Mutations in an antibody Fv modelled against a PEGA domain-containing protein

The target is a PEGA domain-containing protein from Candidatus Rokubacteria bacterium.

Target sequence: MSYVIVRFVEPREVYIDDQAQGSNLAASGKPRALFVGAGVHTFRLGGAADVDPPTQKLDVPERPILDPFSVAFHKC

Starting Fv, with heavy and light chains each numbered sequentially: VH: EVQLQQSGGELAKPGASVKMSCKSSGYTSTHDYMHWAKQAAGAGLEWIGYIQPGTGGTAYNAAFKGKATLAADKSSSTAYMAAAALTSEDSAVYYCAREKHNYLDYWGQGTTLTVSS VL: DVLMTQAPLTLPVSLGDQASISCRSSQADPYNMLNLFLEWYLQKPGQSPALLIYKASNRFSGVPDRFSGSGSGTDFTLKISRVEAEDLGVYYCFQSLQFPFTFGGGTKLEIK

This is the structural model for those sequences.
Amino acid sequence: MSYVIVRFVEPREVYIDDQAQGSNLAASGKPRALFVGAGVHTFRLGGAADVDPPTQKLDVPERPILDPFSVAFHKC
Amino acid sequence: EVQLQQSGGELAKPGASVKMSCKSSGYTSTHDYMHWAKQAAGAGLEWIGYIQPGTGGTAYNAAFKGKATLAADKSSSTAYMAAAALTSEDSAVYYCAREKHNYLDYWGQGTTLTVSS
Amino acid sequence: DVLMTQAPLTLPVSLGDQASISCRSSQADPYNMLNLFLEWYLQKPGQSPALLIYKASNRFSGVPDRFSGSGSGTDFTLKISRVEAEDLGVYYCFQSLQFPFTFGGGTKLEIK
């Protein structure tokens, strides 16, 4: 099992393997730690089709909540 | 000890292509991102993009899309950066750098590319 | 793209002086996230860049305690309490909060 954060310029719904995970940001405004199994996952963001790359397939290592694996997107 | 060993300097003619390498040792993880950066003579650093060797997943600075292509061979622990349609503006030192903990903790020694005018 | 502006561009010092280098982001940081992805790198003459500070204020392993980082929001500072000869080189701040990741323009620390 692993913790992941998603870096994006604004709040967006995160999808991991097409399952909604909630916002990339916690209520505090900080990156929200998403809990997911280690292994290969496909990441995408909800909302407008203005995200580059539109999806990312990444091999997620086991990471604790204080040292999460990170995924970043660009708003185009 | 973690080390990133980059390939030797390159001299190229305008219009040519080049492929440089970054071989990692002292760790075997294919999850860590390998970043690439450009430093033209007397200039600062410019981020090119990264690759995750295990999946081949990449992301690029839009300024380098169509110029740079990142690849990795996980069996040899080697990442590659290719650059096409070279001009004198591509002359620079190119660095690879590892990201594991959301920072660039190990850097290669750099590969100098000189494109003749 | 996020522009990271460093000041000064060149910082001449005498050995033993305190040095202070600033880094400012062109983009508002309403969620105060930038400090979590703000680093400082030193490139000594003829060498590759090396990590000094991560998360705005945490010293990387082996970095002397005369280096300190501070800041939040869009404004960040690197201080060297007493400059030594081995500290000479170019200092870069770096943001990895959003693509494209960007370096500051650099601050060259040199002897007067």

All structures and binding outcomes described here are computed predictions, and none comes from an experiment.

The first design carries heavy N102L, in CDR-H3, where the asparagine only grazes target R7, P68 and S70. Computed binding is essentially unchanged from the starting Fv, which remains the incumbent. The leucine rests against target S70, but this added contact apparently offers no net advantage over the polar amide.

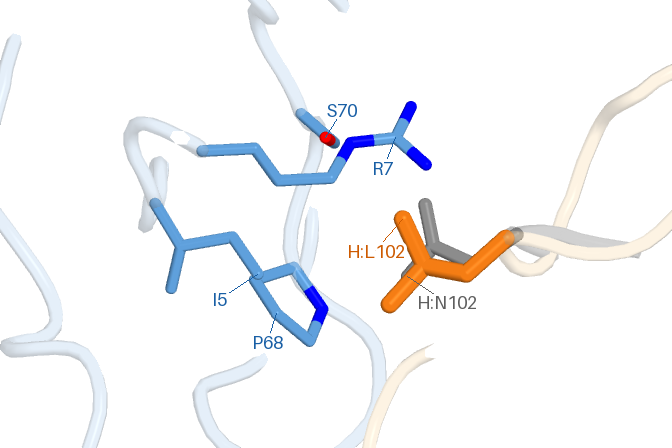
Heavy N102L near target I5, R7, P68 and S70, with the old side chain in gray, the new one in orange and target residues in blue. Only one of the repeated predictions is pictured each time, with dashes for its possible hydrogen bonds; the text goes by what most predictions agree on, which may be fewer bonds.

Heavy Q52D changes a CDR-H2 glutamine that lies against target L58 and D59 and hydrogen-bonds to the D59 backbone. Predicted affinity falls sharply, and the mutation is dropped. The aspartate keeps the hydrogen bond and the contact with L58 but no longer packs against D59. Elsewhere, heavy T55 reaches target V40 and light F99 reaches target P53, while heavy K100 loses its backbone hydrogen bond to target R63 and light F37 leaves target P31. The shorter side chain probably fills the site less well, and its negative charge near target D59 may add repulsion.

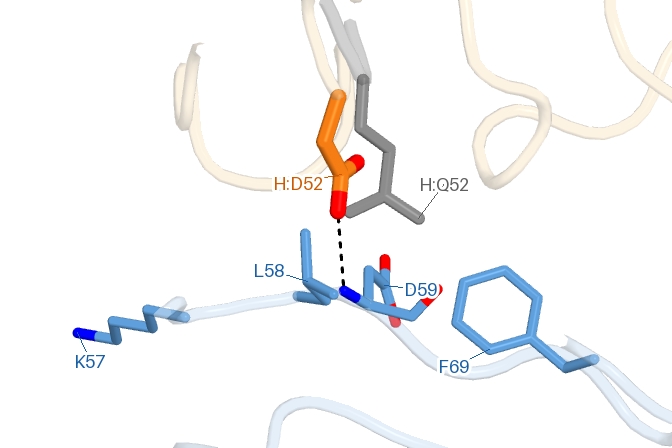
Heavy Q52D beside target K57, L58, D59 and F69.

In CDR-H1, heavy Y33K replaces a tyrosine that sits against target F69 and hydrogen-bonds to the backbone of target S70. This design scores below the incumbent and is set aside. Lysine preserves both interactions, and light F99 gains contact with target P53, but heavy T55 loses its hydrogen bond to the target K57 backbone. A flexible, charged chain is plausibly a poorer partner for a phenylalanine than an aromatic ring is.

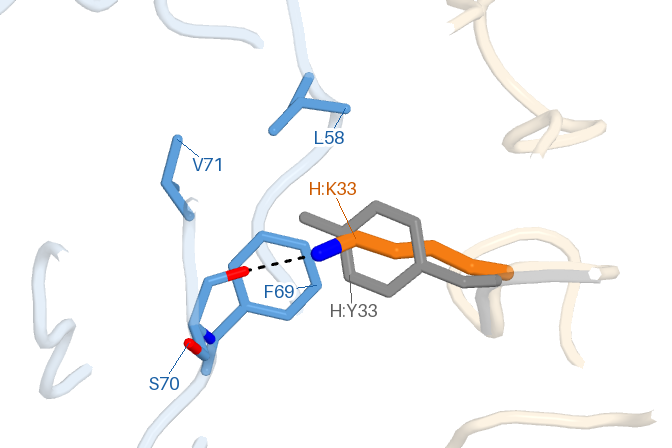
Heavy Y33K with target L58, F69, S70 and V71.

Light K55L alters a CDR-L2 lysine that has no lasting contact with the target. Computed binding goes down steeply, so the lysine stays. The leucine makes no stable contact either, and the only listed difference at the interface is that light F37 separates from target P31. The contacts do not readily explain so large an effect, although the lysine may help to position the neighbouring CDR-L1 loop.

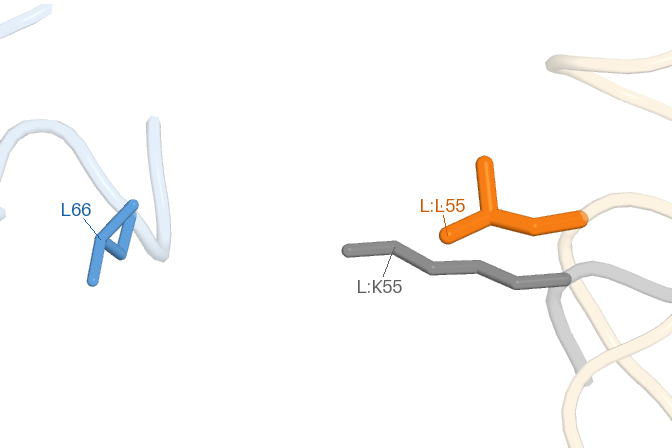
Light K55L and target L66.

The next design, light F99I, changes a CDR-L3 phenylalanine that lies along target A72, F73 and H74, with its backbone hydrogen-bonded to H74. It scores level with the incumbent and is not adopted. Isoleucine keeps all of these interactions, and heavy N102 picks up a hydrogen bond to target S70. An aromatic ring therefore seems dispensable here, provided that a bulky side chain covers the same surface.

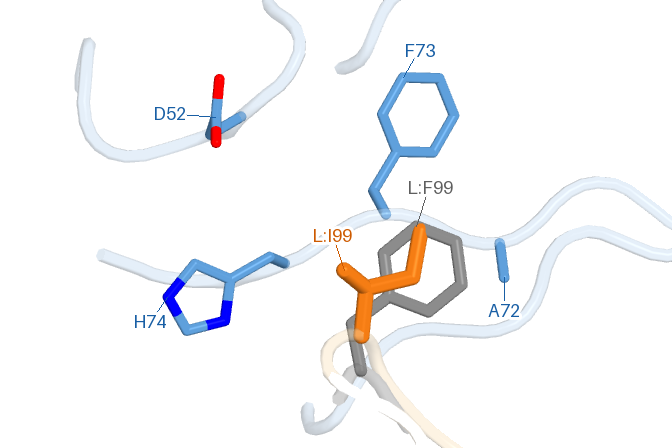
Light F99I with target D52, A72, F73 and H74.

Heavy Q52N + light L97N shortens the glutamine that engages target L58 and D59 and replaces a CDR-L3 leucine that just brushes target R7. The pair is predicted to impair binding severely and is discarded. The complex cannot be placed with confidence, so no new contacts can be described. A loss of reach at heavy position 52 would agree with the aspartate result, but either mutation could be responsible.

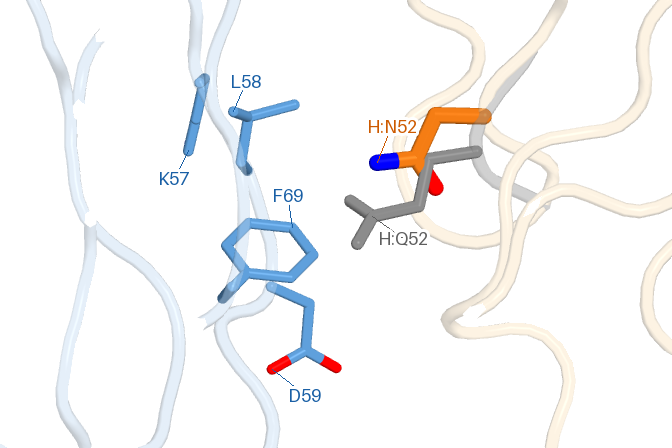
Heavy Q52N, from the paired design, with target K57, L58, D59 and F69.

Heavy Q52A cuts the same glutamine, with its packing against target L58 and D59 and its hydrogen bond to the D59 backbone, down to a methyl group. The design is predicted to bind much more weakly, and glutamine is retained. Alanine makes only a glancing contact with L58 and forms no hydrogen bond. Since a neutral replacement also fares badly, charge repulsion cannot be the whole explanation at this position. Aspartate, asparagine and alanine are all shorter than glutamine, which suggests that the site needs enough length to pack and hydrogen-bond at once.

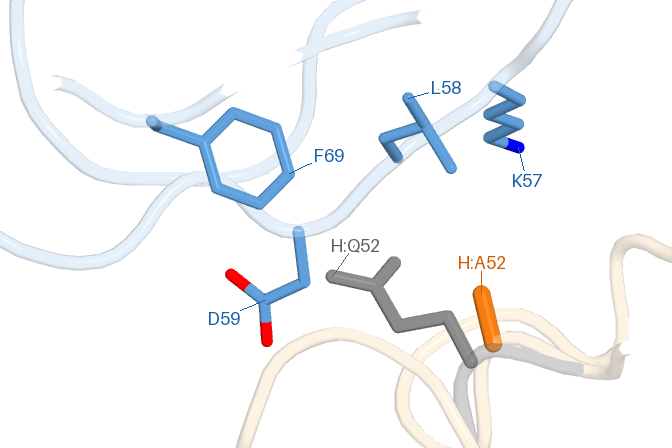
Heavy Q52A alongside target K57, L58, D59 and F69.

Heavy G57Q adds a side chain to CDR-H2 at a glycine that scarcely meets target K57. Predicted affinity rises, and this design becomes the incumbent. The glutamine settles against target Q56 and L58 and hydrogen-bonds to the backbone of target K57. It probably uses space that glycine left empty, extending the hold of heavy Q52 and T55 on the same target strand. Its amide suits exposed backbone groups, while its methylenes can lie against the leucine.

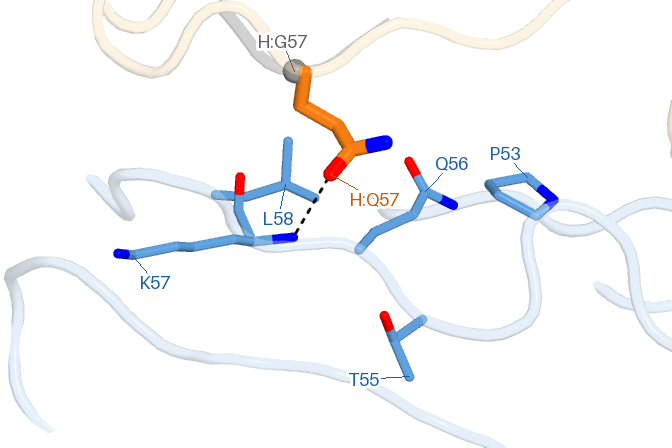
Heavy G57Q with target P53, T55, Q56, K57 and L58.

On this background, light F37P replaces a CDR-L1 phenylalanine that nestles among target I5, R7 and P31. The design scores far below the incumbent and goes no further. Proline makes no persistent contact, and the Fv shifts on the target. The salt bridges from heavy D32 to target R63 and from heavy E99 to target R7 disappear, as does contact between heavy Y33 and target L58. The phenyl ring likely anchors the light chain, though proline may also distort the loop backbone.

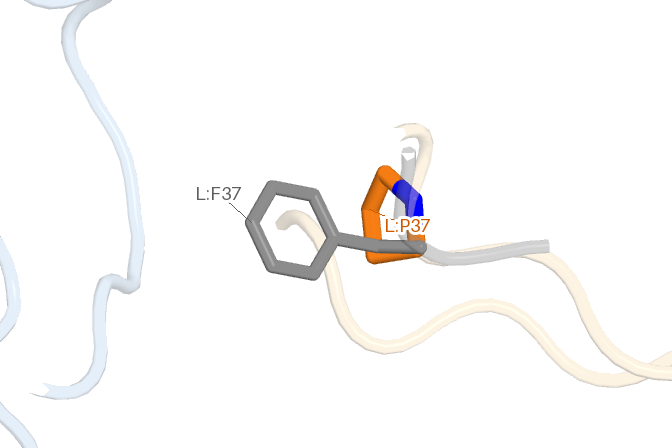
Light F37P, with the old binder laid onto the new pose and no target residue close enough to be drawn.

Heavy D32Y + light K55L removes the CDR-H1 aspartate that forms a salt bridge with target R63, together with the lysine that has no regular target partner. Computed binding goes down by a wide margin, and the incumbent stands. No reliable binding geometry emerges. Tyrosine cannot reproduce the charge pairing with R63, but light K55L was already very damaging alone, so the cost of heavy D32Y cannot be separated out.

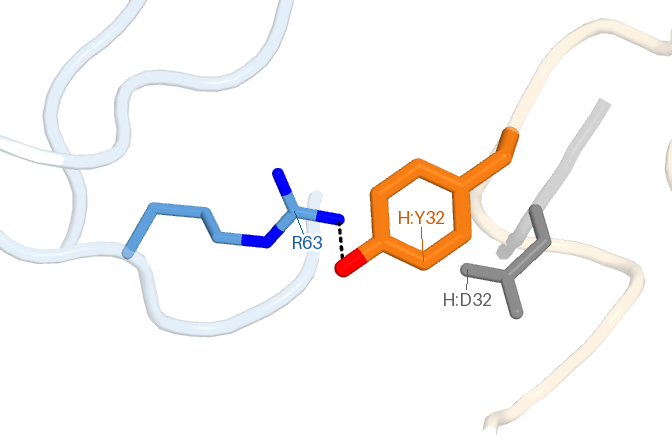
Heavy D32Y, from the paired design, with target R63.

Heavy Y50R substitutes a CDR-H2 tyrosine that hydrogen-bonds to target Q56. It is predicted to bind far more weakly and is not kept. The Fv adopts a different pose, in which the arginine forms a salt bridge with target D52 and a hydrogen bond to target H74. The long, cationic side chain may fit the original arrangement poorly, and its new polar contacts evidently do not make up for the rearrangement.

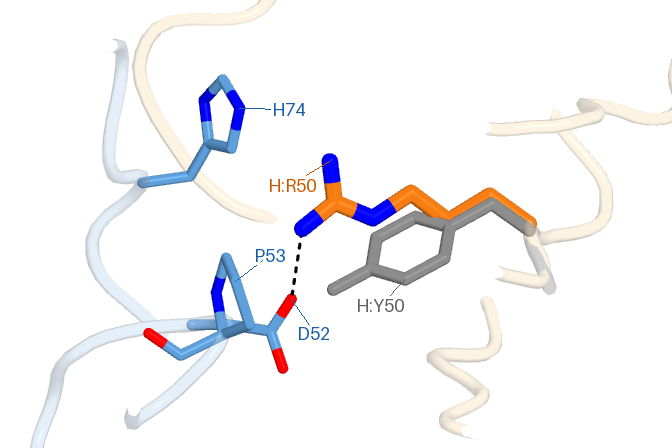
Heavy Y50R with target D52, P53 and H74, the old binder being laid onto the new pose.

Heavy Y50N + light F99Y changes that same tyrosine, the partner of target Q56, and the phenylalanine that in the incumbent contacts target A72 and H74 and hydrogen-bonds to H74 through its backbone. Together they are predicted to improve binding, and both pass into the new incumbent. Heavy N50 has no consistent target contact. Light Y99 lies across target A72, F73 and H74 and forms a backbone-to-backbone hydrogen bond with F73. Light P100 now touches target H74, while heavy K100 loses its backbone hydrogen bond to target R63.

Closer pairing of CDR-L3 with this target segment may account for the gain, and the smaller residue at heavy position 50 may make room for it, but neither mutation is tested alone. The hydrogen bond from heavy Y50 is apparently expendable, so its loss alone is unlikely to explain the arginine result.

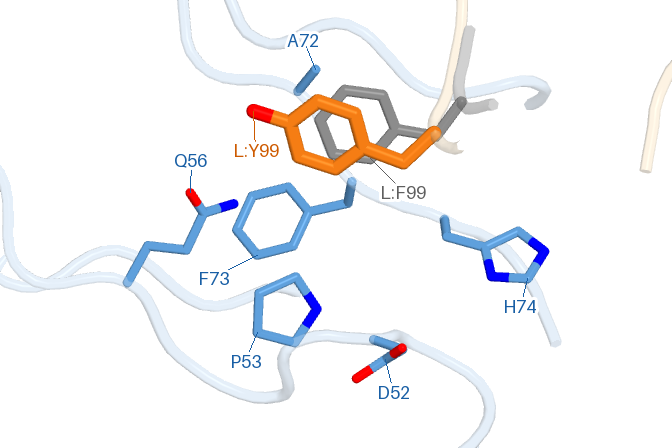
Light F99Y, from the paired design, with target D52, P53, Q56, A72, F73 and H74.

Light Y31N + light S96G replaces a CDR-L1 tyrosine lying against target E10, P11 and L25, and a CDR-L3 serine that hydrogen-bonds to target R7 through both side chain and backbone. Predicted affinity holds about steady, and neither mutation is carried forward. The asparagine contacts target G29 instead, the glycine keeps only the backbone bond to R7, and heavy A59 gains contact with target P53. Either the lost interactions contribute little or the new ones offset them.

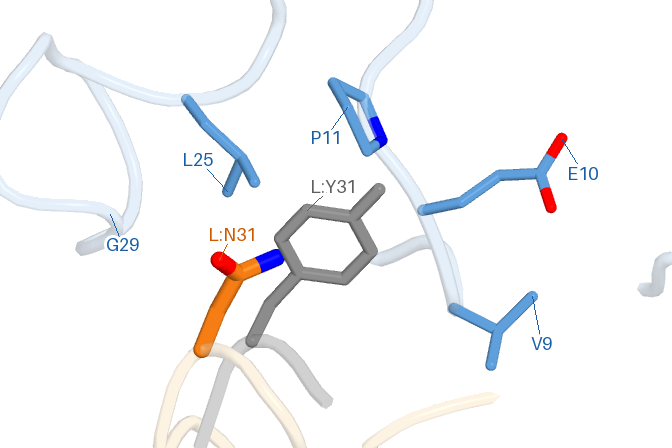
Light Y31N, from the paired design, with target V9, E10, P11, L25 and G29.

Light L97I exchanges a leucine that skims target R7 and F8 for its isomer. Computed binding hardly moves, leaving the incumbent in place. Isoleucine touches the same residues just as lightly, and light D1 gains a hydrogen bond to target H74. With so little of the side chain engaged, its branching probably matters little.

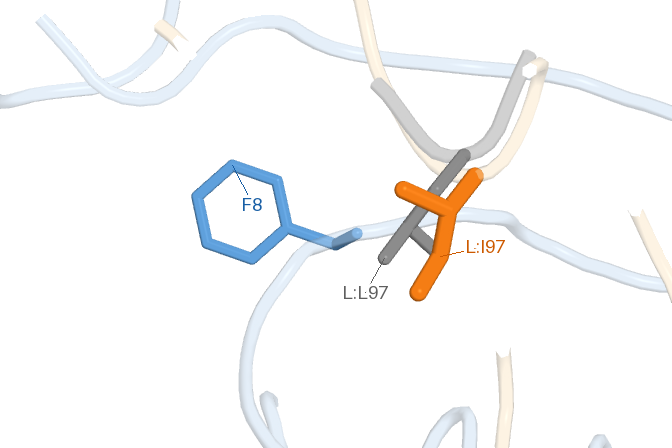
Light L97I near target F8.

Light P100G removes the ring of a CDR-L3 proline that rests against target H74. Computed binding goes up, and the design takes over as the incumbent. Glycine itself hardly reaches H74, but its neighbours engage more closely: light L97 meets target V9, and light Q98 contacts target F8 and hydrogen-bonds to the V9 backbone. Contacts between light Y31 and target E10 and between light F101 and target A72 are lost. Freeing the backbone from the proline constraint likely lets the loop settle against target F8 and V9.

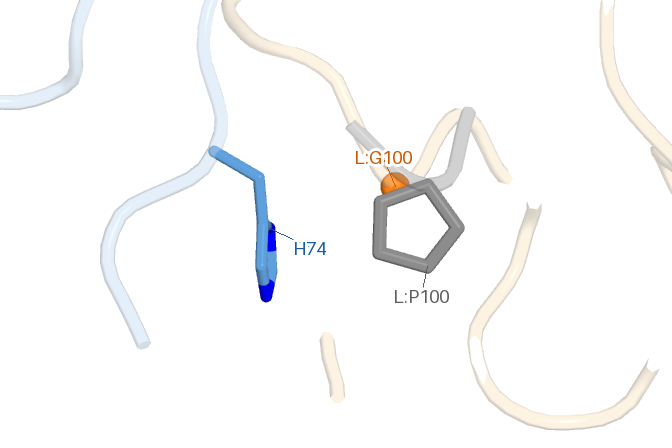
Light P100G next to target H74.

The best design overall is heavy Y50N + heavy G57Q + light F99Y + light P100G. It is predicted to bind much more tightly than the starting Fv, and its interface is modelled with confidence.

Final Fv sequence: VH: EVQLQQSGGELAKPGASVKMSCKSSGYTSTHDYMHWAKQAAGAGLEWIGNIQPGTGQTAYNAAFKGKATLAADKSSSTAYMAAAALTSEDSAVYYCAREKHNYLDYWGQGTTLTVSS VL: DVLMTQAPLTLPVSLGDQASISCRSSQADPYNMLNLFLEWYLQKPGQSPALLIYKASNRFSGVPDRFSGSGSGTDFTLKISRVEAEDLGVYYCFQSLQYGFTFGGGTKLEIK

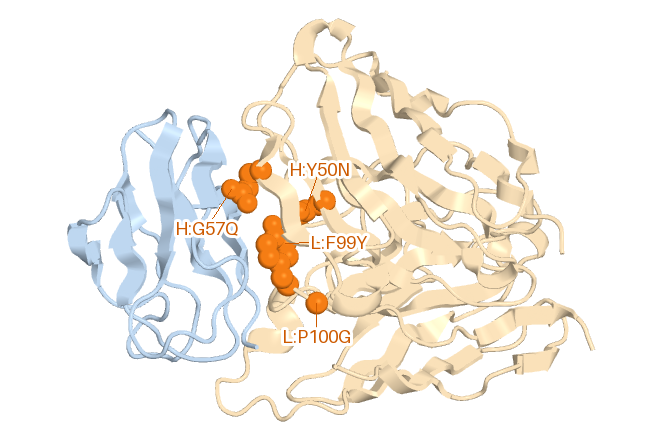
The whole final complex, with the target in pale blue, the binder in pale orange and side chains that differ from the start as orange spheres.

Against this target, the predictions favor long, neutral polar side chains along the strand from target Q56 to D59, with glutamine at heavy positions 52 and 57 supplying both packing and hydrogen bonds to the target backbone. They favor aromatic rings at heavy 33, against target F69, and at light 37, against target I5, R7 and P31. CDR-L3 does best with a bulky residue at light 99 along target A72 to H74 and a flexible glycine at light 100, with tyrosine at light 99 supported only in combination with heavy N50. Heavy D32 and E99 pair with target R63 and R7 and seem worth keeping, although neither is tested in isolation.

Heavy 102 and light 31, 96 and 97 tolerate some substitutions without predicted gain. The predictions disfavor shortening heavy Q52, lysine at heavy 33, arginine at heavy 50, proline at light 37, and leucine in place of light K55, even though that lysine makes no lasting contact with the target.